# Swapping side chains on an antibody against VapC

VapC is a bacterial ribonuclease, the toxin of a toxin–antitoxin pair. The site on it is mostly helical, with acidic, basic and hydrophobic side chains close together.

Target sequence: MSDVLVDTSVWLEFFRVRDSPYAAALDQLLEEERVCTSNLIKAEIIPGARTPRQFRELKDYFDALPLAKEPTSLWEEIIDVQFRLKRMGINGISIPDLMIAVVANAAGKAIFTKDNDFRLIQRGLPVTLLEHPT

Starting antibody Fv: VH: EVQLEESGGGLVTPGGSLRLSCAASGYKFSRFAMSWVRQTPEKRLEWVAFINRTGSEKSYPDTVKGRFTISRDDAKNTLYLQMSSLQSEDTAMYYCTRGEISGFRYWGRGTTLTVSS VL: QAVVTQESALTTSPGETVTLTCRSSTGAITEGHLVNWVQEKPDHLFTGLIGATSIRVAGVPVRFSGSLIGGKAALTITGAQTEDEAIYFCALLGDDDNVFGGGTKLTVL

The predicted pose of the binder on its target:
């Protein structure tokens, strides 16, 4: 059951910082087979490879994860959510963050992230956030 | 827990063939790339084969290219190394290994190949 | 083909900091080499410690750290313990090959 969408912020910590509570939590989620990814998250991480070999290996790694697909209505939902947030005085939410949130909500996935903007997004879209580890 | 168990080693005369097997458990086998690494009698480690998770990419050092073939059977959680045209220099302890993305995080206990006349 | 060189043996004491190094015959070691460090204990018990130069494998004690220093790869054990007595191999991962060093036997007295 791949019920957790892990965003780029947690993946970067996992790859670069051991002994992080986030890295430990992600390890546990991976062992439990609870992790999924999205096309946006793959597009943000995989090109960061420094060599052709690393590129192929990262691509293979993320291609093995279950994919939370974009809904057909992705862009319409992004437009609607951004407008609702702006009407609440919440400005500056990035399109990539909204894509992650819309994809997670449509697929019924919780989001594991370090980015506090997702708490603001929750005011305009009913996404579930995994608790931050301590 | 990740467990890797090699088998199929033995004594072979020069020019012979042998297939090694590696039984994997404790993880989703189809999600990971794997390698074979050998330790020579001189205690040197030598990488000898790589296969990605789908089997679409395989690579070998020049010392074994054309003689060794790595393969996988995901239904049986088993990695294979088919070796042919064996020479005395192929005498070693053979290990299957798995990394996280790449590398050599988990190792089996090894199986011994001796090539001798 | 690259030759990867390590110290043949090092001796340390419990609580000391020791650094093992790994050098390539073809030039400076870089992040692109994705350096791995592997520990061998008796009898033929191999485990990975470090991947991608500095990334500790989960469950590996924090006293192990990997880095690049002066064109070499380094494994540093901060506060060595008696159970750290082992042989340590580095591996450089190239596009089409992987090359292991000769191994360093670490003695902890």
């Amino acid at each position: 059951m791949s019920d957790v969408l892990v965003d780029t912020s947690v993946w970067l910590e996992f790859f670069r910082v051991r002994d992080s509570p986030y890295a430990a939590a992600l390890d546990q989620l991976l062992e439990e087979e609870r992790v999924c990814t999205s096309n946006l998250i793959k597009a943000e991480i995989i090109p960061g490879a420094r060599t052709p070999r690393q590129f192929r290996e990262l691509k293979d790694y993320f291609d093995a994860l279950p994919l939370a697909k974009e809904p057909t209505s992705l862009w319409e939902e992004i437009i609607d959510v951004q407008f609702r947030l702006k009407r609440m005085g919440i400005n500056g939410i990035s399109i990539p963050d909204l894509m992650i949130a819309v994809v997670a909500n449509a697929a019924g996935k919780a989001i594991f992230t370090k980015d506090n903007d997702f708490r603001l997004i929750q005011r305009g879209l009913p996404v579930t956030l995994l608790e931050h580890p301590t | 827990e990740v467990q890797l168990e090699e088998s199929g080693g033995g004594l072979v005369t020069p020019g012979g063939s042998l297939r090694l097997s590696c039984a994997a458990s404790g993880y989703k086998f189809s999600r990971f790339a794997m390698s074979w690494v050998r330790q020579t009698p001189e205690k040197r480690l030598e990488w000898v084969a790589f296969i990605n998770r789908t089997g679409s990419e395989k690579s070998y050092p020049d010392t074994v290219k054309g003689r060794f073939t790595i393969s996988r059977d995901d239904a049986k959680n088993t990695l294979y190394l088919q070796m042919s045209s064996l020479q005395s220099e192929d005498t070693a302890m053979y290990y299957c290994t798995r990394g996280e993305i790449s590398g050599f995080r988990y190792w089996g206990r090894g199986t011994t190949l001796t090539v001798s006349s | 083909q690259a030759v990867v060189t390590q110290e043949s043996a090092l001796t340390t004491s419990p609580g000391e900091t020791v650094t093992l190094t790994c050098r390539s015959s073809t030039g400076a070691i870089t992040e692109g080499h994705l350096v791995n460090w592997v520990q061998e204990k008796p009898d033929h018990l191999f485990t990975g410690l470090i991947g991608a130069t500095s990334i500790r494998v989960a469950g590996v004690p924090v006293r192990f750290s990997g880095s690049l220093i002066g064109g070499k790869a380094a494994l540093t054990i901060t506060g060595a313990q008696t159970e750290d007595e082992a042989i340590y191999f580095c591996a450089l991962l190239g596009d089409d090959d992987n090359v292991f060093g000769g191994g360093t036997k670490l003695t902890v007295l």

Numbering is sequential along each chain, and antibody residues are marked VH or VL. A script picks the swaps, and each candidate is built on the running best and compared with it. All structures and outcomes are computed, not measured, and may be mistaken.

## VH R31Y/E57I

Q: What happens when two charged VH residues become tyrosine and isoleucine?

A: The candidate ranks far worse than the start. VH Arg31 in CDR-H1 originally rests against target Ala64, and VH Glu57 in CDR-H2 forms a salt bridge with target Arg56. Isoleucine cannot keep that charge pair, but the candidate has no reliable pose, and neither swap can be blamed alone.

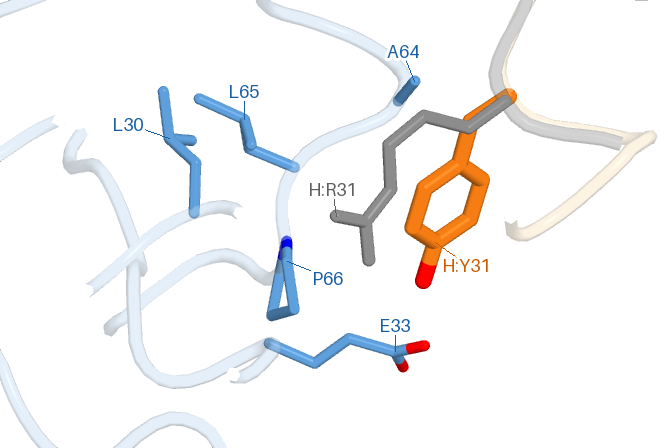
VH R31Y overlaid on the earlier pose near target Glu33 and Ala64, with the old side chain gray, the new one orange and target residues blue. Dashes in these pictures mark polar contacts in a single prediction; some don't hold up in repeat predictions, and the text doesn't count them.

## VH S102E

Q: How does glutamate fare in place of this CDR-H3 serine?

A: Predicted affinity is far lower. VH Ser102 hydrogen-bonds to target Glu57, so the swap would bring two negative charges together. Repulsion is a plausible cause, though the new complex is too uncertain to show it.

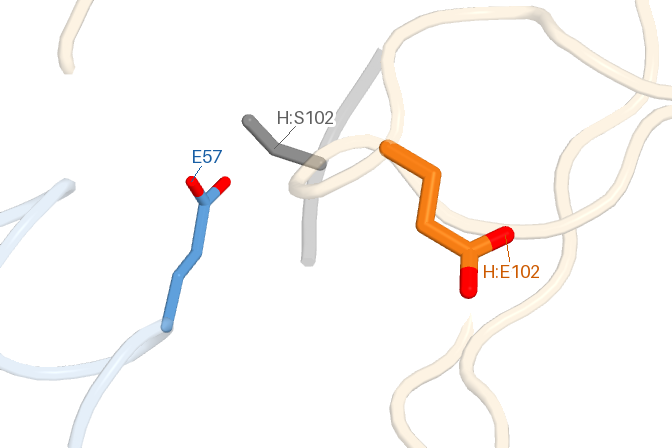
VH S102E overlaid on the earlier pose beside target Glu57.

## VH R31Y/VL D95Q

Q: What if the VH tyrosine comes with a glutamine in CDR-L3?

A: This pair is far inferior by the score. In the start, VH Arg31 meets target Ala64, while VL Asp95 hydrogen-bonds to the backbone of target Arg53 and, through its own backbone, to target Arg56. Longer glutamine may not fit that geometry, but no dependable pose emerges. The tyrosine, present in two losing candidates, is also suspect.

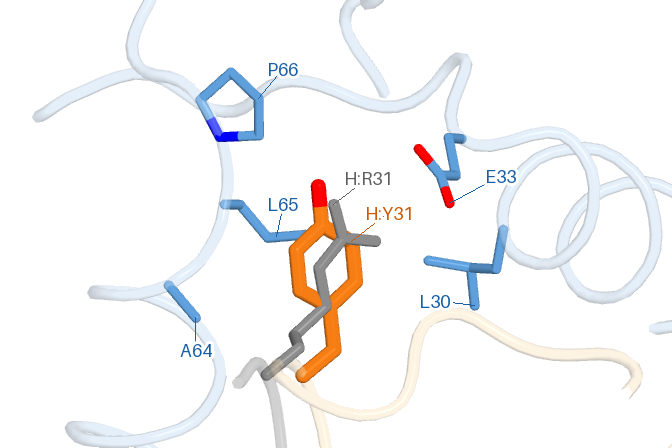
VH R31Y with target Leu30, Glu33, Ala64, Leu65 and Pro66.

## VH R53T

Q: What does shrinking a CDR-H2 arginine to threonine do?

A: It ranks far better and becomes the running best. VH Arg53 forms a salt bridge with target Asp60 and hydrogen-bonds to the target backbone at Asp60 and Asp63. Threonine instead hydrogen-bonds to Asp60 through both its hydroxyl and its backbone, while staying against target Asp60 and Ala64.

VH Asn52 now also hydrogen-bonds to target Asp60, and VH Arg31 gains a salt bridge with target Glu33, though VL Glu31 eases away from target Arg50. The shorter side chain probably lets the loop settle closer to the helix.

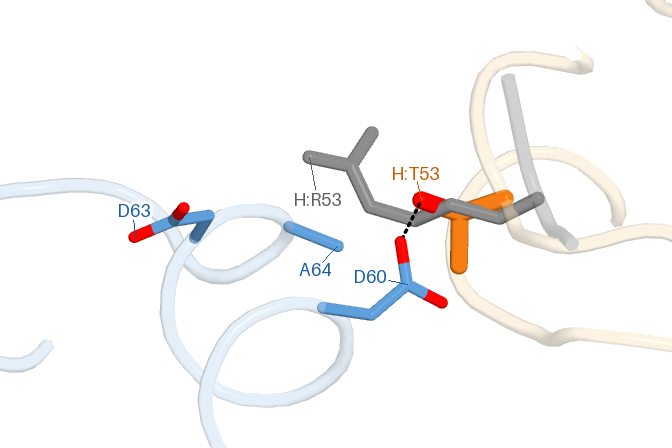
VH R53T with target Asp60, Asp63 and Ala64.

## VL E31P/L93K

Q: With VH Thr53 carried forward, how do a CDR-L1 proline and a CDR-L3 lysine perform?

A: Together they give much lower predicted affinity. VL Glu31 only grazes target Arg50, and the proline meets target Val17 instead. VL Leu93 lies against target Arg53, a contact the lysine trades for a salt bridge with target Glu57. Despite some new contacts elsewhere, VH Ile101 loses touch with target Glu57, and VL Asp95 loses its bond to target Arg56. Either swap could be responsible.

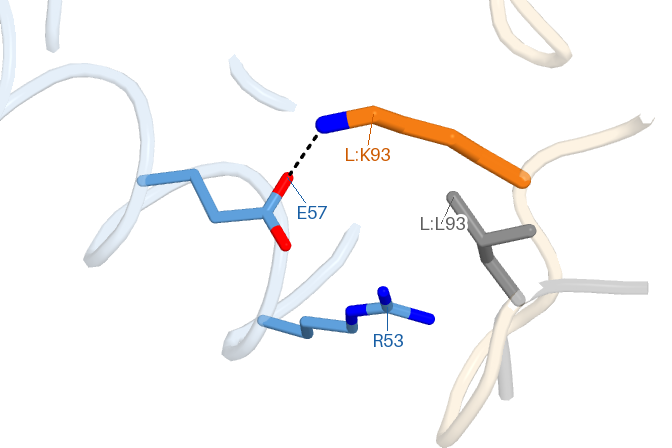
VL L93K with target Arg53 and Glu57.

## VL L93R

Q: And arginine alone at that CDR-L3 position?

A: It ranks far worse. Like the leucine, it contacts target Arg53, but now puts positive charge beside positive charge. It also forms a salt bridge with target Glu57, which again parts from VH Ile101. Repulsion and disturbed packing seem to outweigh the new bridge.

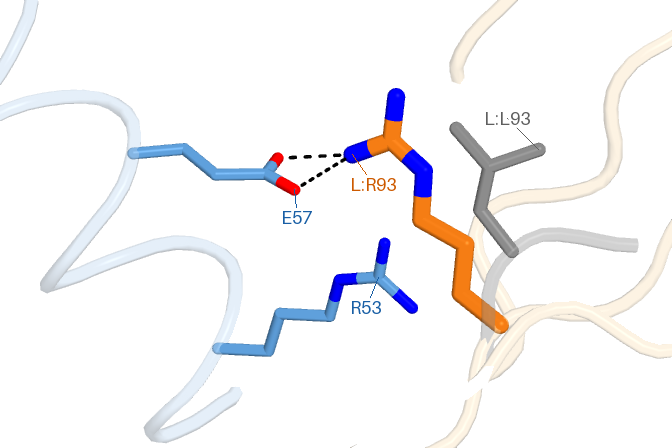
VL L93R with target Arg53 and Glu57.

## VL L93I/D97S

Q: How do isoleucine and serine compare in CDR-L3?

A: The candidate is inferior by the score. Isoleucine preserves the leucine's contact with target Arg53. VL Asp97 bonds to that arginine through its backbone, whereas serine merely brushes it. The lost bond and negative charge may explain the drop, but the isoleucine's shape could also contribute.

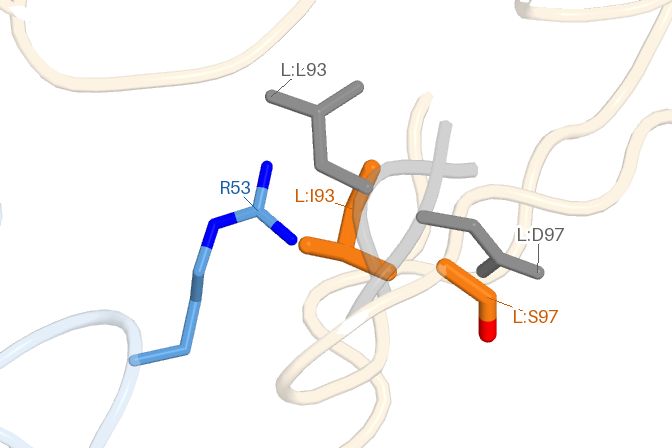
VL L93I/D97S with target Arg53.

## VH I101E/VL E31Q

Q: What follows from adding an acid to CDR-H3 and neutralizing one in CDR-L1?

A: Predicted affinity falls far lower. VH Ile101 nestles among target Phe15, Glu57, Leu58 and Tyr61, while VL Glu31 hardly reaches target Arg50. Burying glutamate in a largely oily pocket beside another acid is the likelier problem, although the swaps come together and the antibody cannot be placed with confidence.

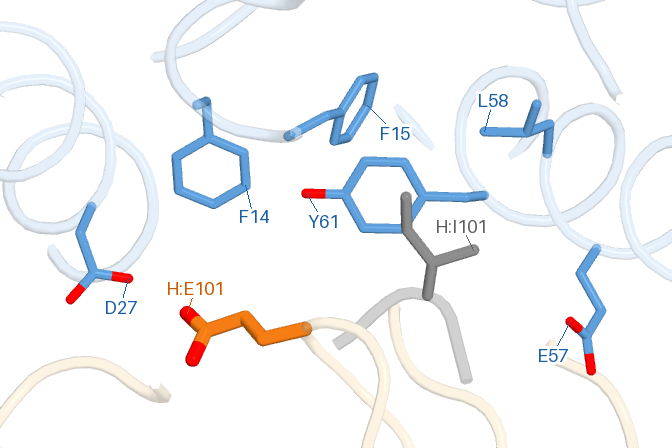
VH I101E overlaid on the earlier pose among target Phe15, Glu57, Leu58 and Tyr61.

## VL G32L

Q: What if a CDR-L1 glycine becomes leucine?

A: The result ranks far worse. Glycine skims target Thr51, and leucine presses against both Thr51 and Arg50. Elsewhere, the salt bridge to target Glu33 passes from VH Arg31 to VH Lys28, and target Arg18 pairs with VH Glu100 but sits near positive VH Arg105. The added bulk may shift the whole antibody.

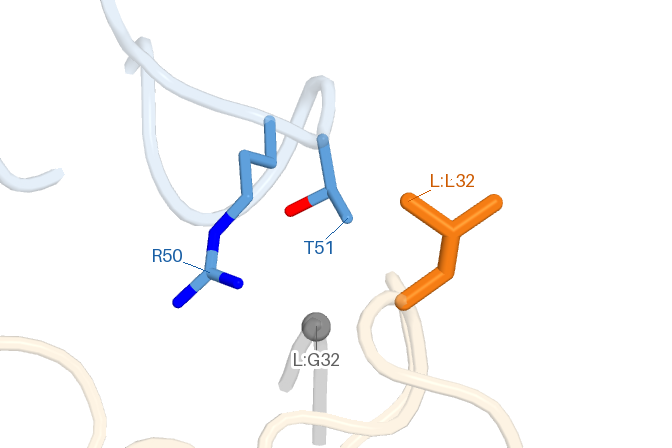
VL G32L with target Arg50 and Thr51.

## VH S102T/VL G94Y

Q: How do larger side chains in CDR-H3 and CDR-L3 fare?

A: By the score, they are far inferior. Threonine sits against target Glu57, which VH Ser102 scarcely reaches in the running best. The backbone of VL Gly94 bonds to target Arg53, but tyrosine finds no lasting contact. VL Asp95 and Asp97 also lose backbone bonds to the target arginines. This suggests a distorted CDR-L3, though neither swap is tested alone.

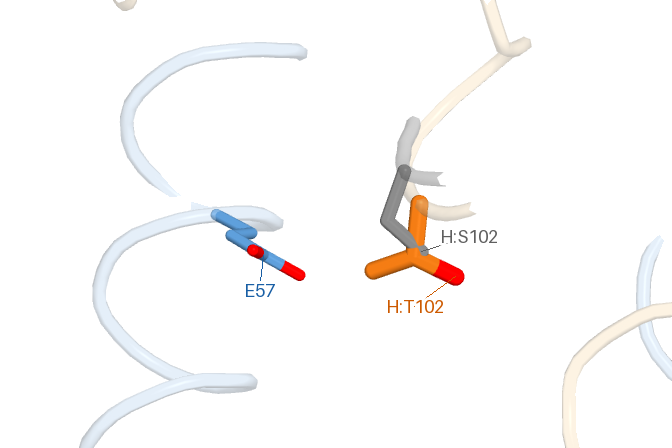
VH S102T beside target Glu57.

## VH S102F

Q: What does an aromatic ring do at the same CDR-H3 position?

A: Predicted affinity is about unchanged, and the running best stays. Phenylalanine exchanges the serine's faint contact with target Glu57 for packing against target Phe15. VH Arg105 gains a salt bridge with target Glu31, while VL Asp97 loses its bond to target Arg53. The gains and losses may cancel.

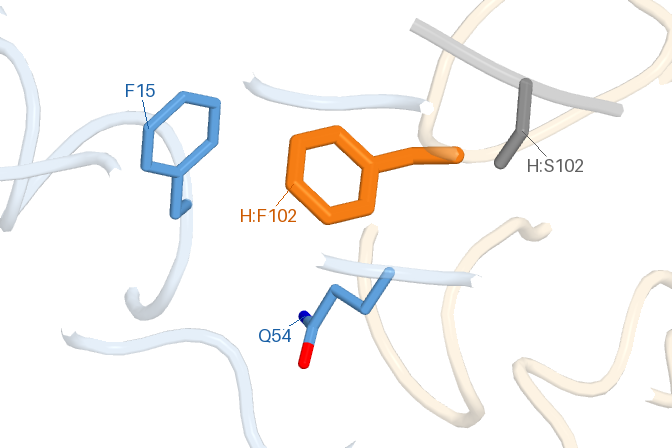
VH S102F near target Phe15 and Gln54, with the old binder overlaid on the new pose.

## VH I101V

Q: What is the effect of trimming this isoleucine by one carbon?

A: Valine ranks far worse. It still touches target Phe15, Glu57, Leu58 and Tyr61, so its own contacts do not explain the drop. It may fill the pocket less snugly and shift the antibody, since VH Arg31 loses its bridge to target Glu33 and VH Thr53 leaves target Ala64.

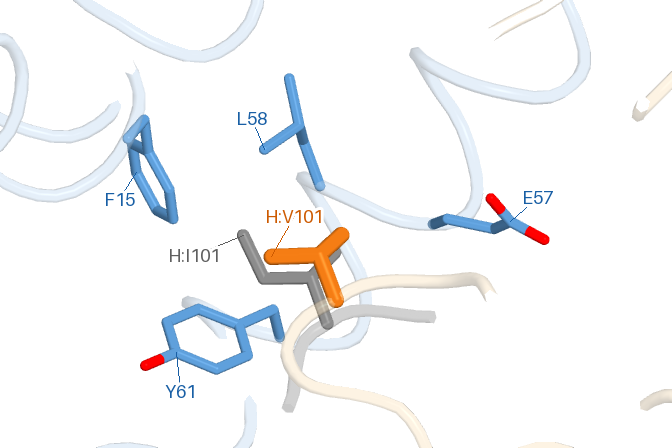
VH I101V among target Phe15, Glu57, Leu58 and Tyr61.

## VH I101K

Q: How about lysine there?

A: Predicted affinity is much lower. Lysine could in principle pair with target Glu57, but no trustworthy pose results. The isoleucine's other neighbors, target Phe15, Leu58 and Tyr61, probably make a poor home for a charge of either sign.

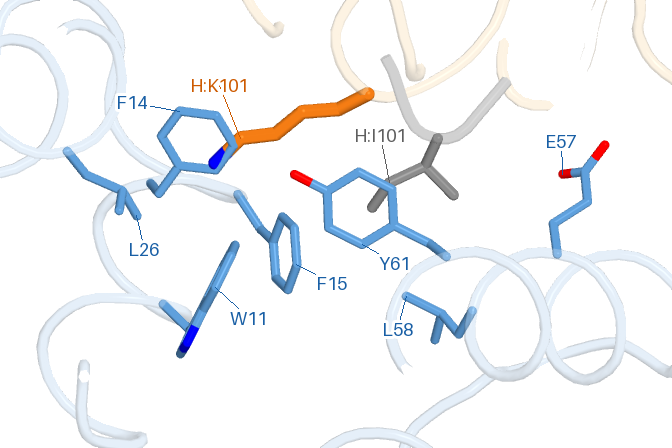
VH I101K overlaid on the earlier pose among target Phe15, Glu57, Leu58 and Tyr61.

## VL G32N/V57I

Q: What comes of asparagine in CDR-L1 with isoleucine in CDR-L2?

A: The pair is superior by the score and becomes the running best. Asparagine settles against target Thr51, which glycine only skims, while VL position 57 has no stable target contact before or after. VH Asn52 loses its hydrogen bond to target Asp60, and VL Leu34 leaves target Gln54. Asparagine may suit this polar loop better than leucine does, but the credit belongs to the pair.

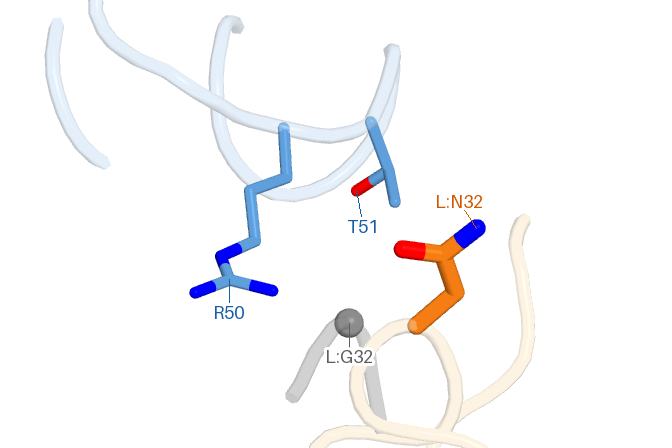
VL G32N with target Arg50 and Thr51.

## VH K28T

Q: With both VL swaps kept, what does threonine do in CDR-H1?

A: It ranks worse. VH Lys28 lies against target Glu33, and threonine hydrogen-bonds to it instead, giving up a complementary charge. VH Arg105 gains a bridge to target Asp27, but VH Ile101 and Ser102 lose packing with target Glu57, and VL Asp97 loses its bond to target Arg53. Those central contacts may matter more.

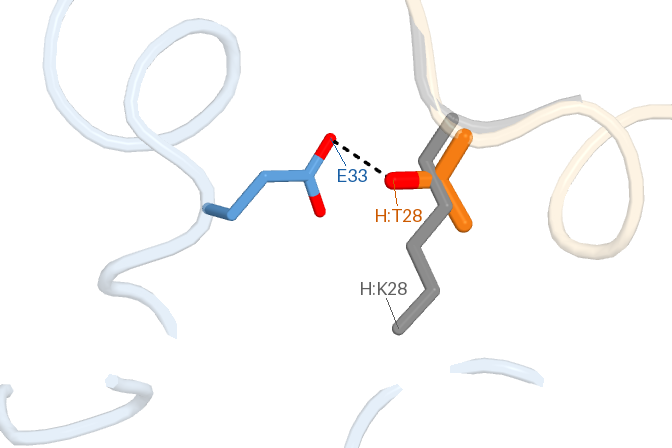
VH K28T beside target Glu33.

## VH R53T/VL G32N/VL V57I

The overall best carries these three swaps and ranks far better than the start, with a confidently predicted interface.

Final sequence: VH: EVQLEESGGGLVTPGGSLRLSCAASGYKFSRFAMSWVRQTPEKRLEWVAFINTTGSEKSYPDTVKGRFTISRDDAKNTLYLQMSSLQSEDTAMYYCTRGEISGFRYWGRGTTLTVSS VL: QAVVTQESALTTSPGETVTLTCRSSTGAITENHLVNWVQEKPDHLFTGLIGATSIRIAGVPVRFSGSLIGGKAALTITGAQTEDEAIYFCALLGDDDNVFGGGTKLTVL

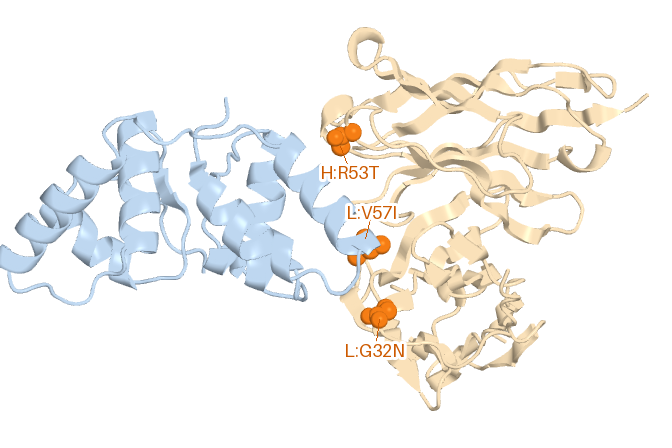
The whole final complex, with the target pale blue, the binder pale orange and side chains that differ from the start as orange spheres.

## What VapC wants from a binder

The predictions favor isoleucine at VH 101, in the pocket lined by target Phe15, Leu58 and Tyr61, and a small hydrogen-bonding threonine at VH 53, against target Asp60. Around them sit complementary charges: VH Lys28 and Arg31 by target Glu33, and VH Glu57 by target Arg56.

They also favor leaving CDR-L3 intact, with VL Leu93, Gly94, Asp95, Asp97 and Asn98 gathered around target Arg53. Asparagine at VL 32 does well, at least alongside VL Ile57, and VH 102 accepts serine or phenylalanine.

They disfavor a charge or a smaller side chain at VH 101, an acid at VH 102, positive charge at VL 93 and leucine at VL 32. Even a new salt bridge appears to be a poor trade when it disturbs CDR-H3 packing.